A surface made largely of loops poses a mixed chemical problem: a binder must cover prolines and isoleucines while accommodating exposed backbone groups and nearby charges of both signs. The target here, a catechol 2,3-dioxygenase-like lactoylglutathione lyase family enzyme from an unclassified Mycobacterium, presented such a site to a helical minibinder of 94 residues. All structures and effects on binding were computed predictions, not measurements.

Target sequence: MTTDNQQPGAAVSAPGRGLGSLAFACTVIVVADLDRSQQWYQSILGFTEVARVRIDGANVVLLEGAGTQLELIEGDGPTVSTEPRLCADPPHHLLPRGNKFLAFAVDDLTRATDQLRDKGVPIIWRDKQLAPGIRSTAIRDVEDNFIHIVQH

Starting binder sequence: MSRELERRARRLVEELGKLLERYAEKLRERARRYGLSDEEVNVVVRELRAWAAMRLGDIRSNPEDADHNARAFVRGAREKYERLVRYVRRRAAR

Predicted complex (target, then binder):
């Protein structure tokens, strides 16, 4: 039995360069309250639970949505932060280096923004043109991570 | 952006800052009553203030949605305060 290796689906990284093949697996965030963050991503962004596991002593929830997976890891201990976030307000949120934010595409940004407002989500900016042909609405999740909702 | 909307957003930020400081005073008092050290109290109060500074900056920078965001700030401040009080109680019980 020969398996057809031209199965439909994933475009992979350029063959013969880097690791040969590469597919995005998930993004990961550490959260203070696993159930609260899960409920937010499920109710606001439409994610669904895939699994619950323990990994290295931590409770983990895997969510699926928007064509990807999101892994939530419960941080050991309390919700108290040891460092305040610097330069969190736009446009200064880009001054610190490192991973910044998730971005999700929608077909109708105006409708998505209205839906976010109806759900009580604070709107950091609405319908801002980031570049020619690219507009976004910015929000934060329950851990105050920046999220872009984008329309091309 | 309307100068009137900008002035309103600044006024909202000032009033919400006062609300937050009332929560911060309550949190500090409770943390001390539960026996947390001064350093522990400062950490907890600093977390509340850091959250608020970020959210107030969001309101200031988006006058068009400032009223909407201010209502969310009021809910968020209460929730953050309550979460920090639960943490204080758990830490004191150890």
């Amino acid at each position: 039995m020969t398996t057809d290796n031209q199965q439909p689906g994933a475009a992979v990284s350029a063959p013969g360069r880097g690791l040969g093949s590469l597919a995005f697996a998930c993004t990961v965030i550490v959260v203070a309250d696993l159930d609260r963050s899960q409920q937010w991503y499920q109710s606001i962004l439409g994610f669904t639970e895939v699994a619950r596991v323990r990994i290295d002593g931590a409770n983990v929830v895997l969510l699926e949505g928007a064509g990807t997976q999101l892994e939530l890891i419960e941080g050991d201990g309390p919700t108290v932060s040891t460092e305040p976030r610097l330069c969190a307000d736009p446009p200064h949120h880009l001054l610190p280096r490192g991973n910044k934010f998730l971005a999700f595409a929608v077909d109708d940004l105006t409708r998505a923004t209205d839906q976010l407002r109806d759900k009580g989500v604070p709107i950091i900016w609405r319908d801002k043109q980031l570049a020619p042909g690219i507009r976004s609405t910015a929000i934060r999740d329950v851990e105050d991570n920046f999220i872009h909702i984008v329309q091309h | 952006m309307s100068r009137e909307l900008e002035r309103r957003a600044r006024r909202l930020v000032e009033e919400l800052g006062k609300l937050l400081e009332r929560y911060a005073e309550k949190l500090r008092e409770r943390a001390r009553r539960y026996g947390l050290s001064d350093e522990e109290v400062n950490v907890v109060v600093r977390e509340l203030r850091a959250w608020a500074a970020m959210r107030l900056g969001d309101i200031r920078s988006n006058p068009e949605d400032a009223d909407h965001n201010a209502r969310a700030f009021v809910r968020g401040a209460r929730e953050k305060y309550e979460r920090l009080v639960r943490y204080v109680r758990r830490r004191a019980a150890r």

Every change was made in the binder, and each round was built on and compared with the running best.

## Round 1: S61Y and E79Y

With S61Y and E79Y, predicted affinity improved, and both were carried forward. At the end of helix 2, serine had only grazed the target, whereas Y61 lay against target P90, P91 and W125 and hydrogen-bonded to K128. In helix 3, Y79 replaced a salt bridge to target R36 with side-chain packing. Greater surface coverage may have helped, but neither change was isolated.

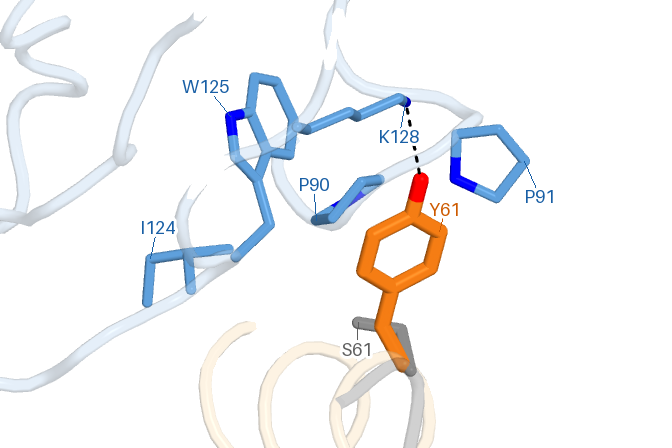
S61Y beside target P90, P91, W125 and K128, with the old side chain gray, the new one orange and target residues blue. Throughout, dashed lines are the polar contacts of just the one model drawn; the text follows the consensus of the predictions, so the two can differ.

## Round 2: E4R and W51M

E4R with W51M gave a binder predicted to be tighter, and both were kept. Position 4, in helix 1, had no stable target contact before or after. In helix 2, M51 gave up tryptophan's hydrogen bond to target D144, while binder A72 regained contact with target P122. These contacts did not readily explain the gain.

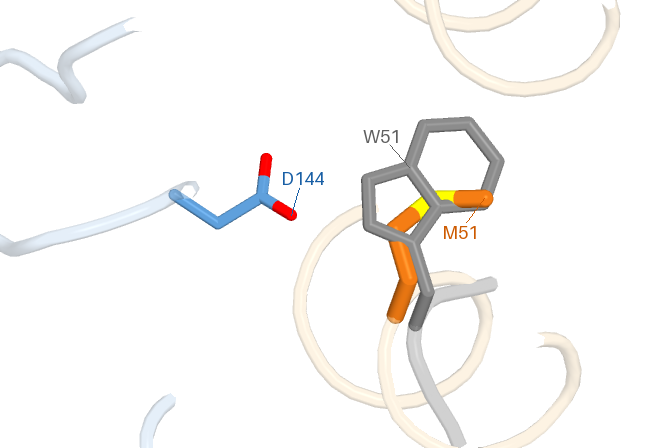
W51M beside target D144.

## Round 3: A72F and R83I

The A72F, R83I variant was predicted to bind worse and was dropped. In helix 3, F72 reached target G120 as well as P122, but binder R75 lost its hydrogen bond to the G120 backbone. I83 still touched target A32 but could not bond to its backbone as arginine had. The added bulk may have disturbed neighboring polar contacts.

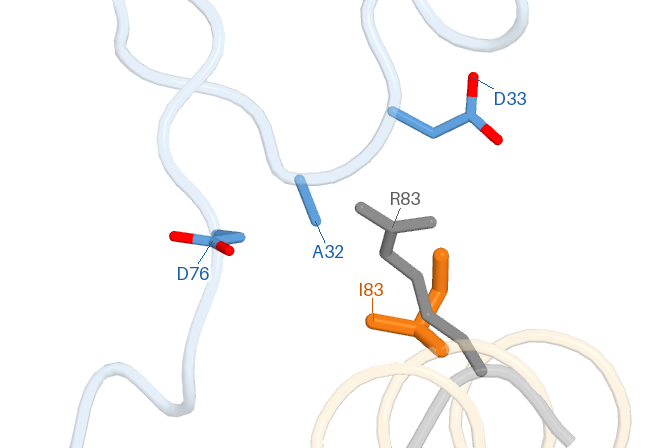
R83I near target A32, D33 and D76.

## Round 4: E47D, D65E and R83Y

Following E47D, D65E and R83Y, the complex showed improved predicted binding and became the running best. D47, in helix 2, preserved the contacts with target P78 and T79. The longer E65, in the loop before helix 3, kept its salt bridges to target R117 and R126 and added packing against R117. Y83 retained the A32 contacts, covered target G77, and hydrogen-bonded to D76 and the G77 backbone. Its broader fit was a plausible but unisolated contributor.

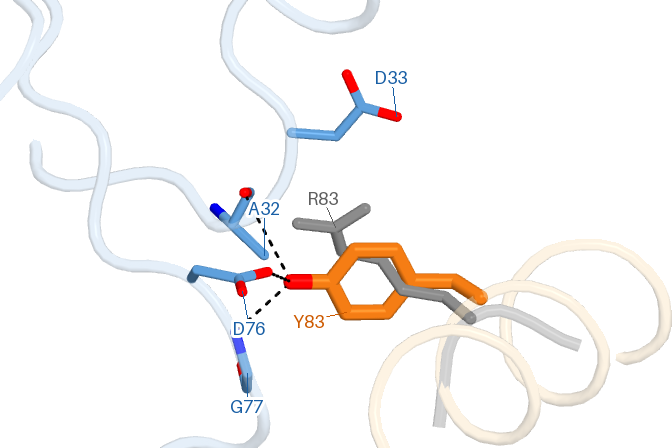
R83Y among target A32, D33, D76 and G77.

## Round 5: R55F and N62R

With R55F and N62R, the binder was predicted to hold far less firmly, and both were discarded. No reliable bound arrangement emerged. R55, in helix 2, had formed a salt bridge to target D144 and a hydrogen bond to the D141 backbone, neither available to phenylalanine. Loop residue N62 had bonded to the target I123 backbone, perhaps at too short a range for arginine.

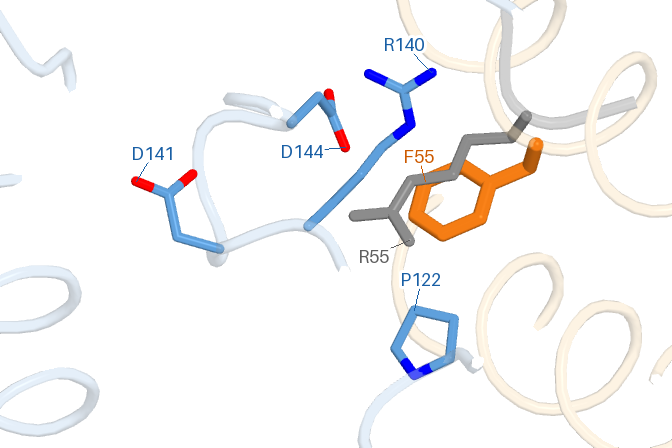
R55F overlaid on the earlier design's pose, near target R140, D141 and D144.

## Round 6: M54Q and D58N

M54Q and D58N, both in helix 2, worsened predicted affinity and were dropped. Q54 gained a hydrogen bond to the target L86 backbone but lost methionine's contacts with R85 and A88. Neutral N58 stayed against target I124 without the salt bridge to R140. Lost nonpolar packing or lost charge pairing could each have contributed.

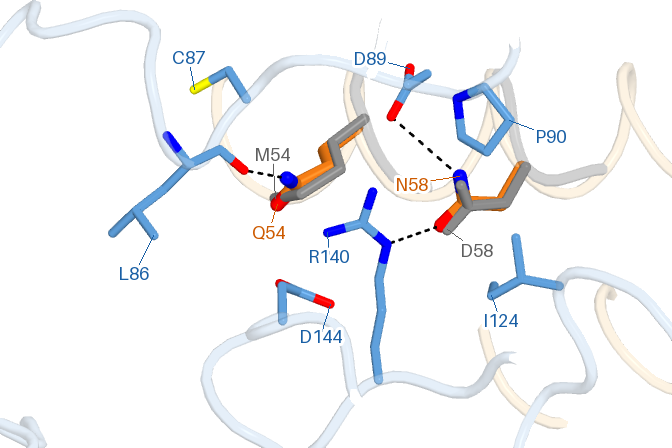
M54Q and D58N near target L86, C87, I124, R140 and D144.

## Round 7: M54I, E65D and Y83F

M54I, E65D and Y83F together were predicted to be on par with the running best, which was retained. I54 touched the same target residues as methionine, and D65 preserved the salt bridges. F83 lost tyrosine's hydrogen bonds but still covered target A32 and G77, suggesting that the ring mattered more than the hydroxyl.

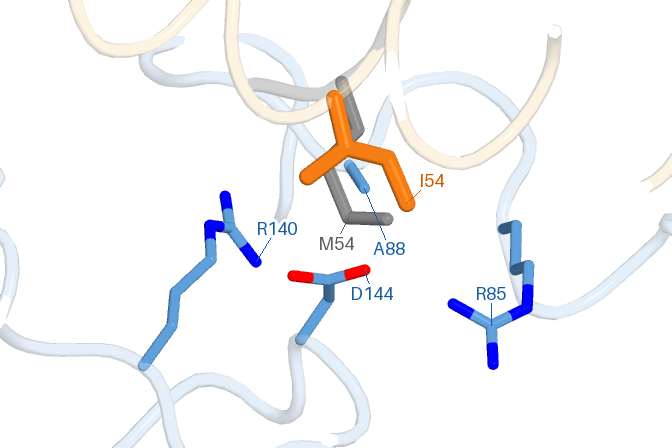
M54I among target R85, A88, R140 and D144.

## Round 8: N62I, N69Y and Y87K

The N62I, N69Y, Y87K variant was predicted to bind far worse and was discarded. Its position on the target was uncertain. N62 and the helix 3 residue N69 had both hydrogen-bonded to the target I123 backbone, and Y87 had covered target G77 and P78. Small amides seemed suited to that exposed backbone, although the loss of the ring confounded the comparison.

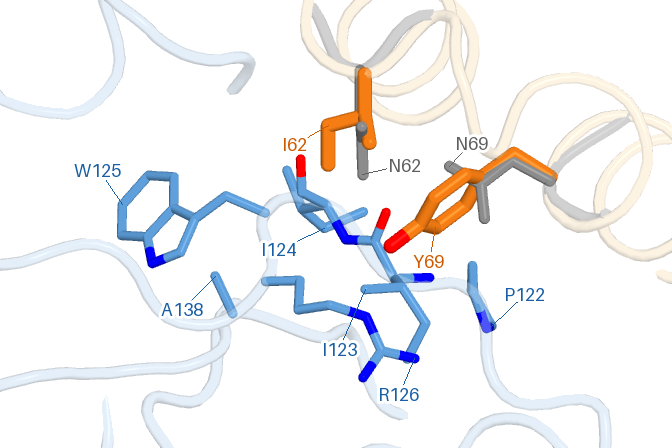
N62I and N69Y overlaid on the earlier design's pose, along target P122 to R126.

## Round 9: R46K and Y61F

Following R46K and Y61F, predicted binding was essentially unchanged, and neither was adopted. K46, in helix 2, still touched target T82 but lost the hydrogen bond to the V80 backbone. F61 remained against target P90 and W125 while losing P91 and the bond to K128. Both hydrogen bonds appeared dispensable.

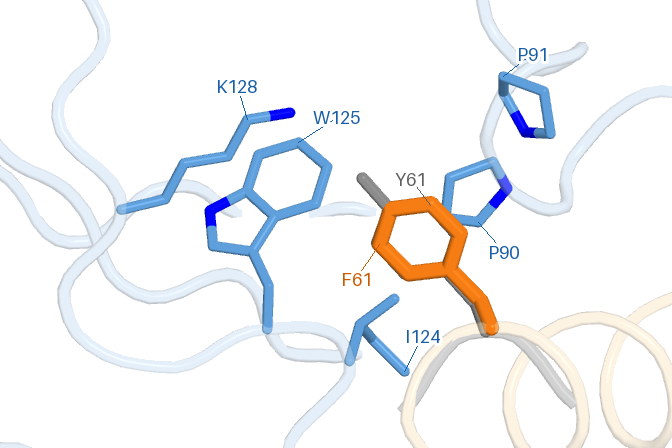
Y61F beside target P90, P91, W125 and K128.

## Round 10: E65R and Y83L

With E65R and Y83L, the predicted hold was far weaker, and both were dropped. The binder could not be placed with confidence. R65 would put a positive charge where an acid had paired with target R117 and R126, making repulsion a likely cause. L83 also removed the ring that had covered target A32 and G77.

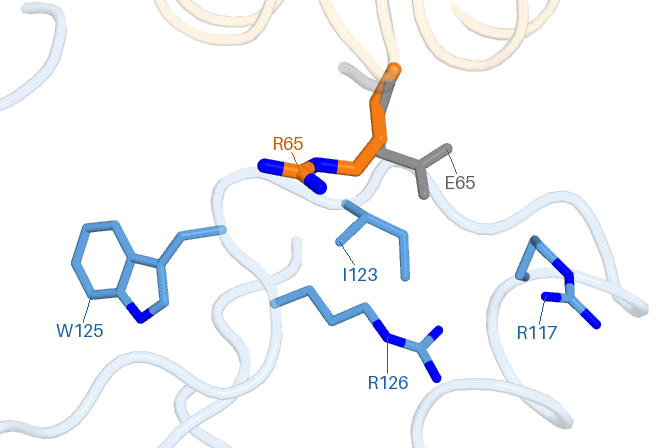
E65R near target R117 and R126.

## Round 11: A50S and Y61F

A50S with Y61F maintained predicted affinity, and the running best stood. Position 50, in helix 2, only skimmed target R85 with either side chain. F61 covered target P90, P91 and W125, again without apparent need for the bond to K128.

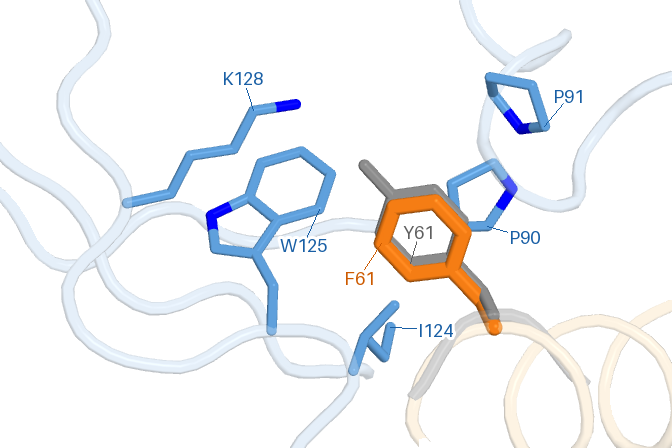
Y61F near target P90, P91, I124, W125 and K128.

## Round 12: N69M, Y79I and R90K

N69M, Y79I and R90K gave a binder predicted to be far looser, and none was kept. M69 still touched target P122 but lost the I123 backbone bond. I79 lost tyrosine's hydrogen bond to target D33 and most of its contact with R36. K90, in helix 3, preserved the salt bridge to target D76, so the other changes were the likelier causes.

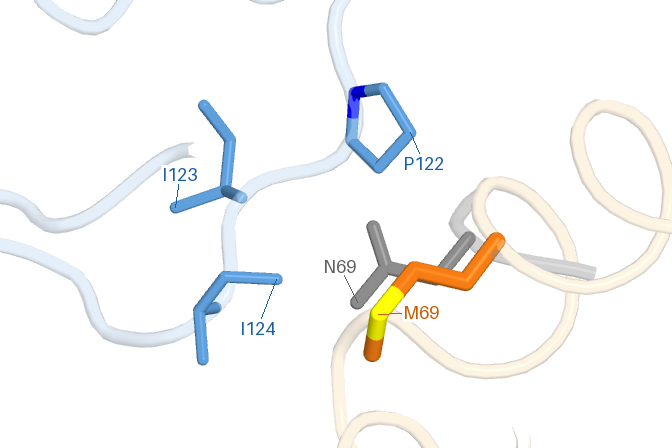
N69M beside target P122, I123 and I124.

## Round 13: R46E and R75E

The R46E, R75E variant was predicted to bind about equally and was not adopted. The glutamates lost the arginines' hydrogen bonds to the backbone of target V80 and G120, respectively, and made little or no contact. Tolerance of charge reversal suggested that both positions were peripheral.

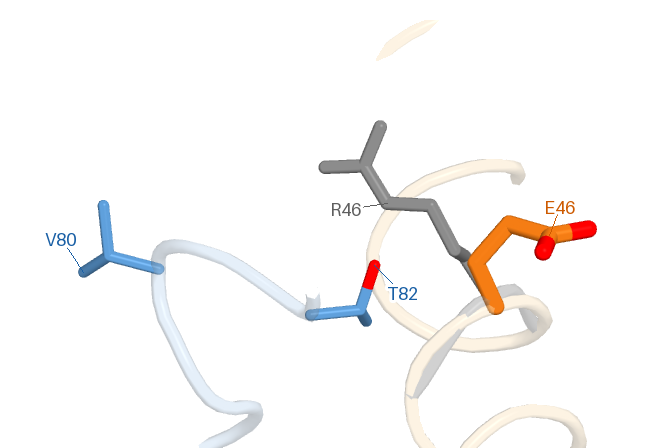
R46E near target V80 and T82.

## Round 14: D58V and N69A

Following D58V and N69A, predicted binding was severely impaired, and both were discarded. V58 kept contact with target I124 but lost the R140 salt bridge. A69 lost the I123 backbone bond and scarcely reached target P122. Nonpolar replacements apparently could not compensate for these polar pairings, although their separate costs were unresolved.

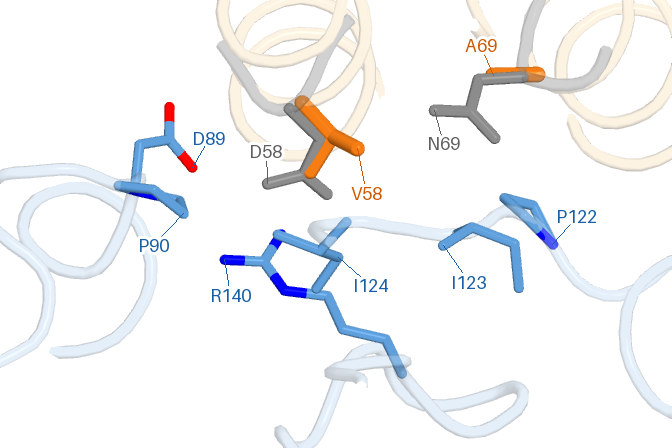
D58V and N69A near target P122, I123, I124 and R140.

## Round 15: D47V and L84Y

With D47V and L84Y, the binder was predicted to hold about as firmly, and the running best stayed. V47 exchanged a hydrogen bond to the target T79 backbone for nonpolar contact. Y84, in helix 3, rested against target P78 as leucine had. This proline-containing loop seemed to accept varied packing partners.

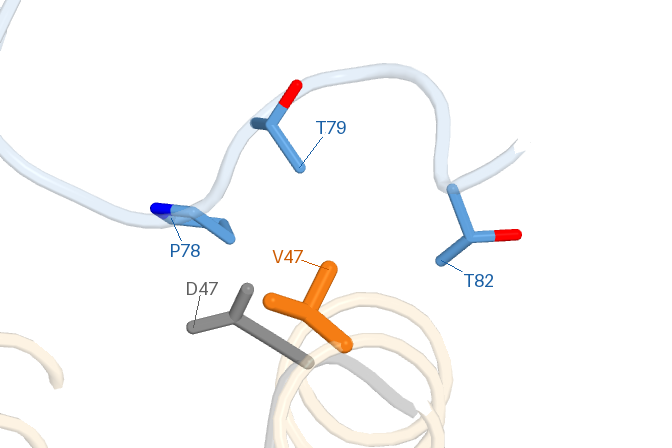
D47V beside target P78, T79 and T82.

## Round 16: M51A, N62V and Y79R

M51A, N62V and Y79R greatly worsened predicted affinity and were dropped. A51, like methionine, made only marginal contact. V62 stayed against target I124 but lost the I123 backbone bond. R79 gave up the bond to target D33 and brought a like charge close to R36. Either the missing bonds or repulsion could have accounted for the decline.

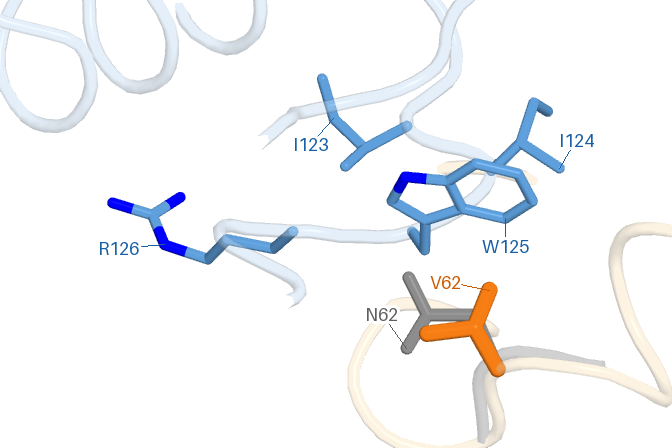
N62V along target I123 to R126.

## Round 17: R46G and Y61N

R46G with Y61N was predicted to be on par with the running best and was not adopted. G46 nearly lost contact with the target. N61 replaced the ring's contacts with hydrogen bonds to target D89 and the P90 backbone, suggesting that polar bonding could stand in for aromatic packing there.

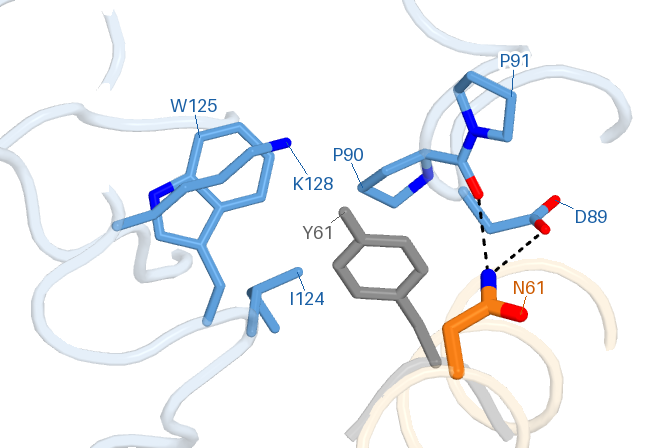
Y61N near target D89, P90, P91, W125 and K128.

## The final design and the target's preferences

The best design overall came from round 4 and carried E4R, E47D, W51M, S61Y, D65E, E79Y and R83Y. It was predicted to bind far better than the starting design, with a confidently modelled interface.

Final binder sequence: MSRRLERRARRLVEELGKLLERYAEKLRERARRYGLSDEEVNVVVRDLRAMAAMRLGDIRYNPEEADHNARAFVRGARYKYEYLVRYVRRRAAR

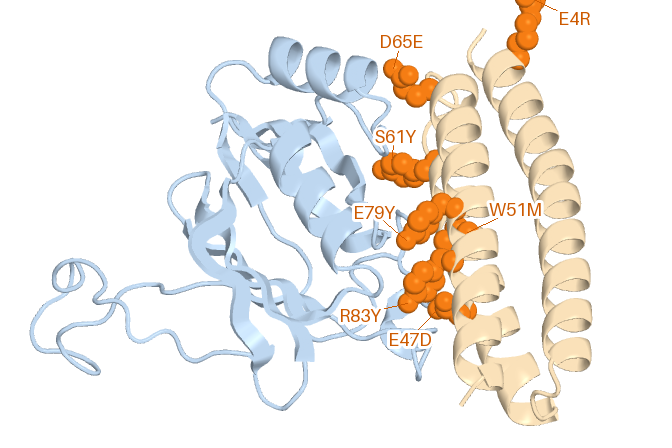
The final complex, with the target pale blue, the binder pale orange and side chains that differ from the start as orange spheres.

The predictions favored a polar core: binder N62 and N69 bonding to the target I123 backbone, D58 paired with target R140, R55 paired with target D144, and either acid at 65 facing target R117 and R126. Every variant that gave up one of these features fared worse, though always alongside other changes.

Around that core, the predictions favored methionine or isoleucine at binder position 54, tyrosine at 79 against target R36, and an aromatic ring at 83 over target A32 and G77. Position 61 accepted tyrosine, phenylalanine or asparagine, and positions 46, 47, 50, 75 and 84 tolerated the substitutions tried. The predictions argued against replacing the asparagines, neutralizing D58 or placing arginine at 65 or 79 opposite the target's own arginines, and more tentatively against added bulk at 72.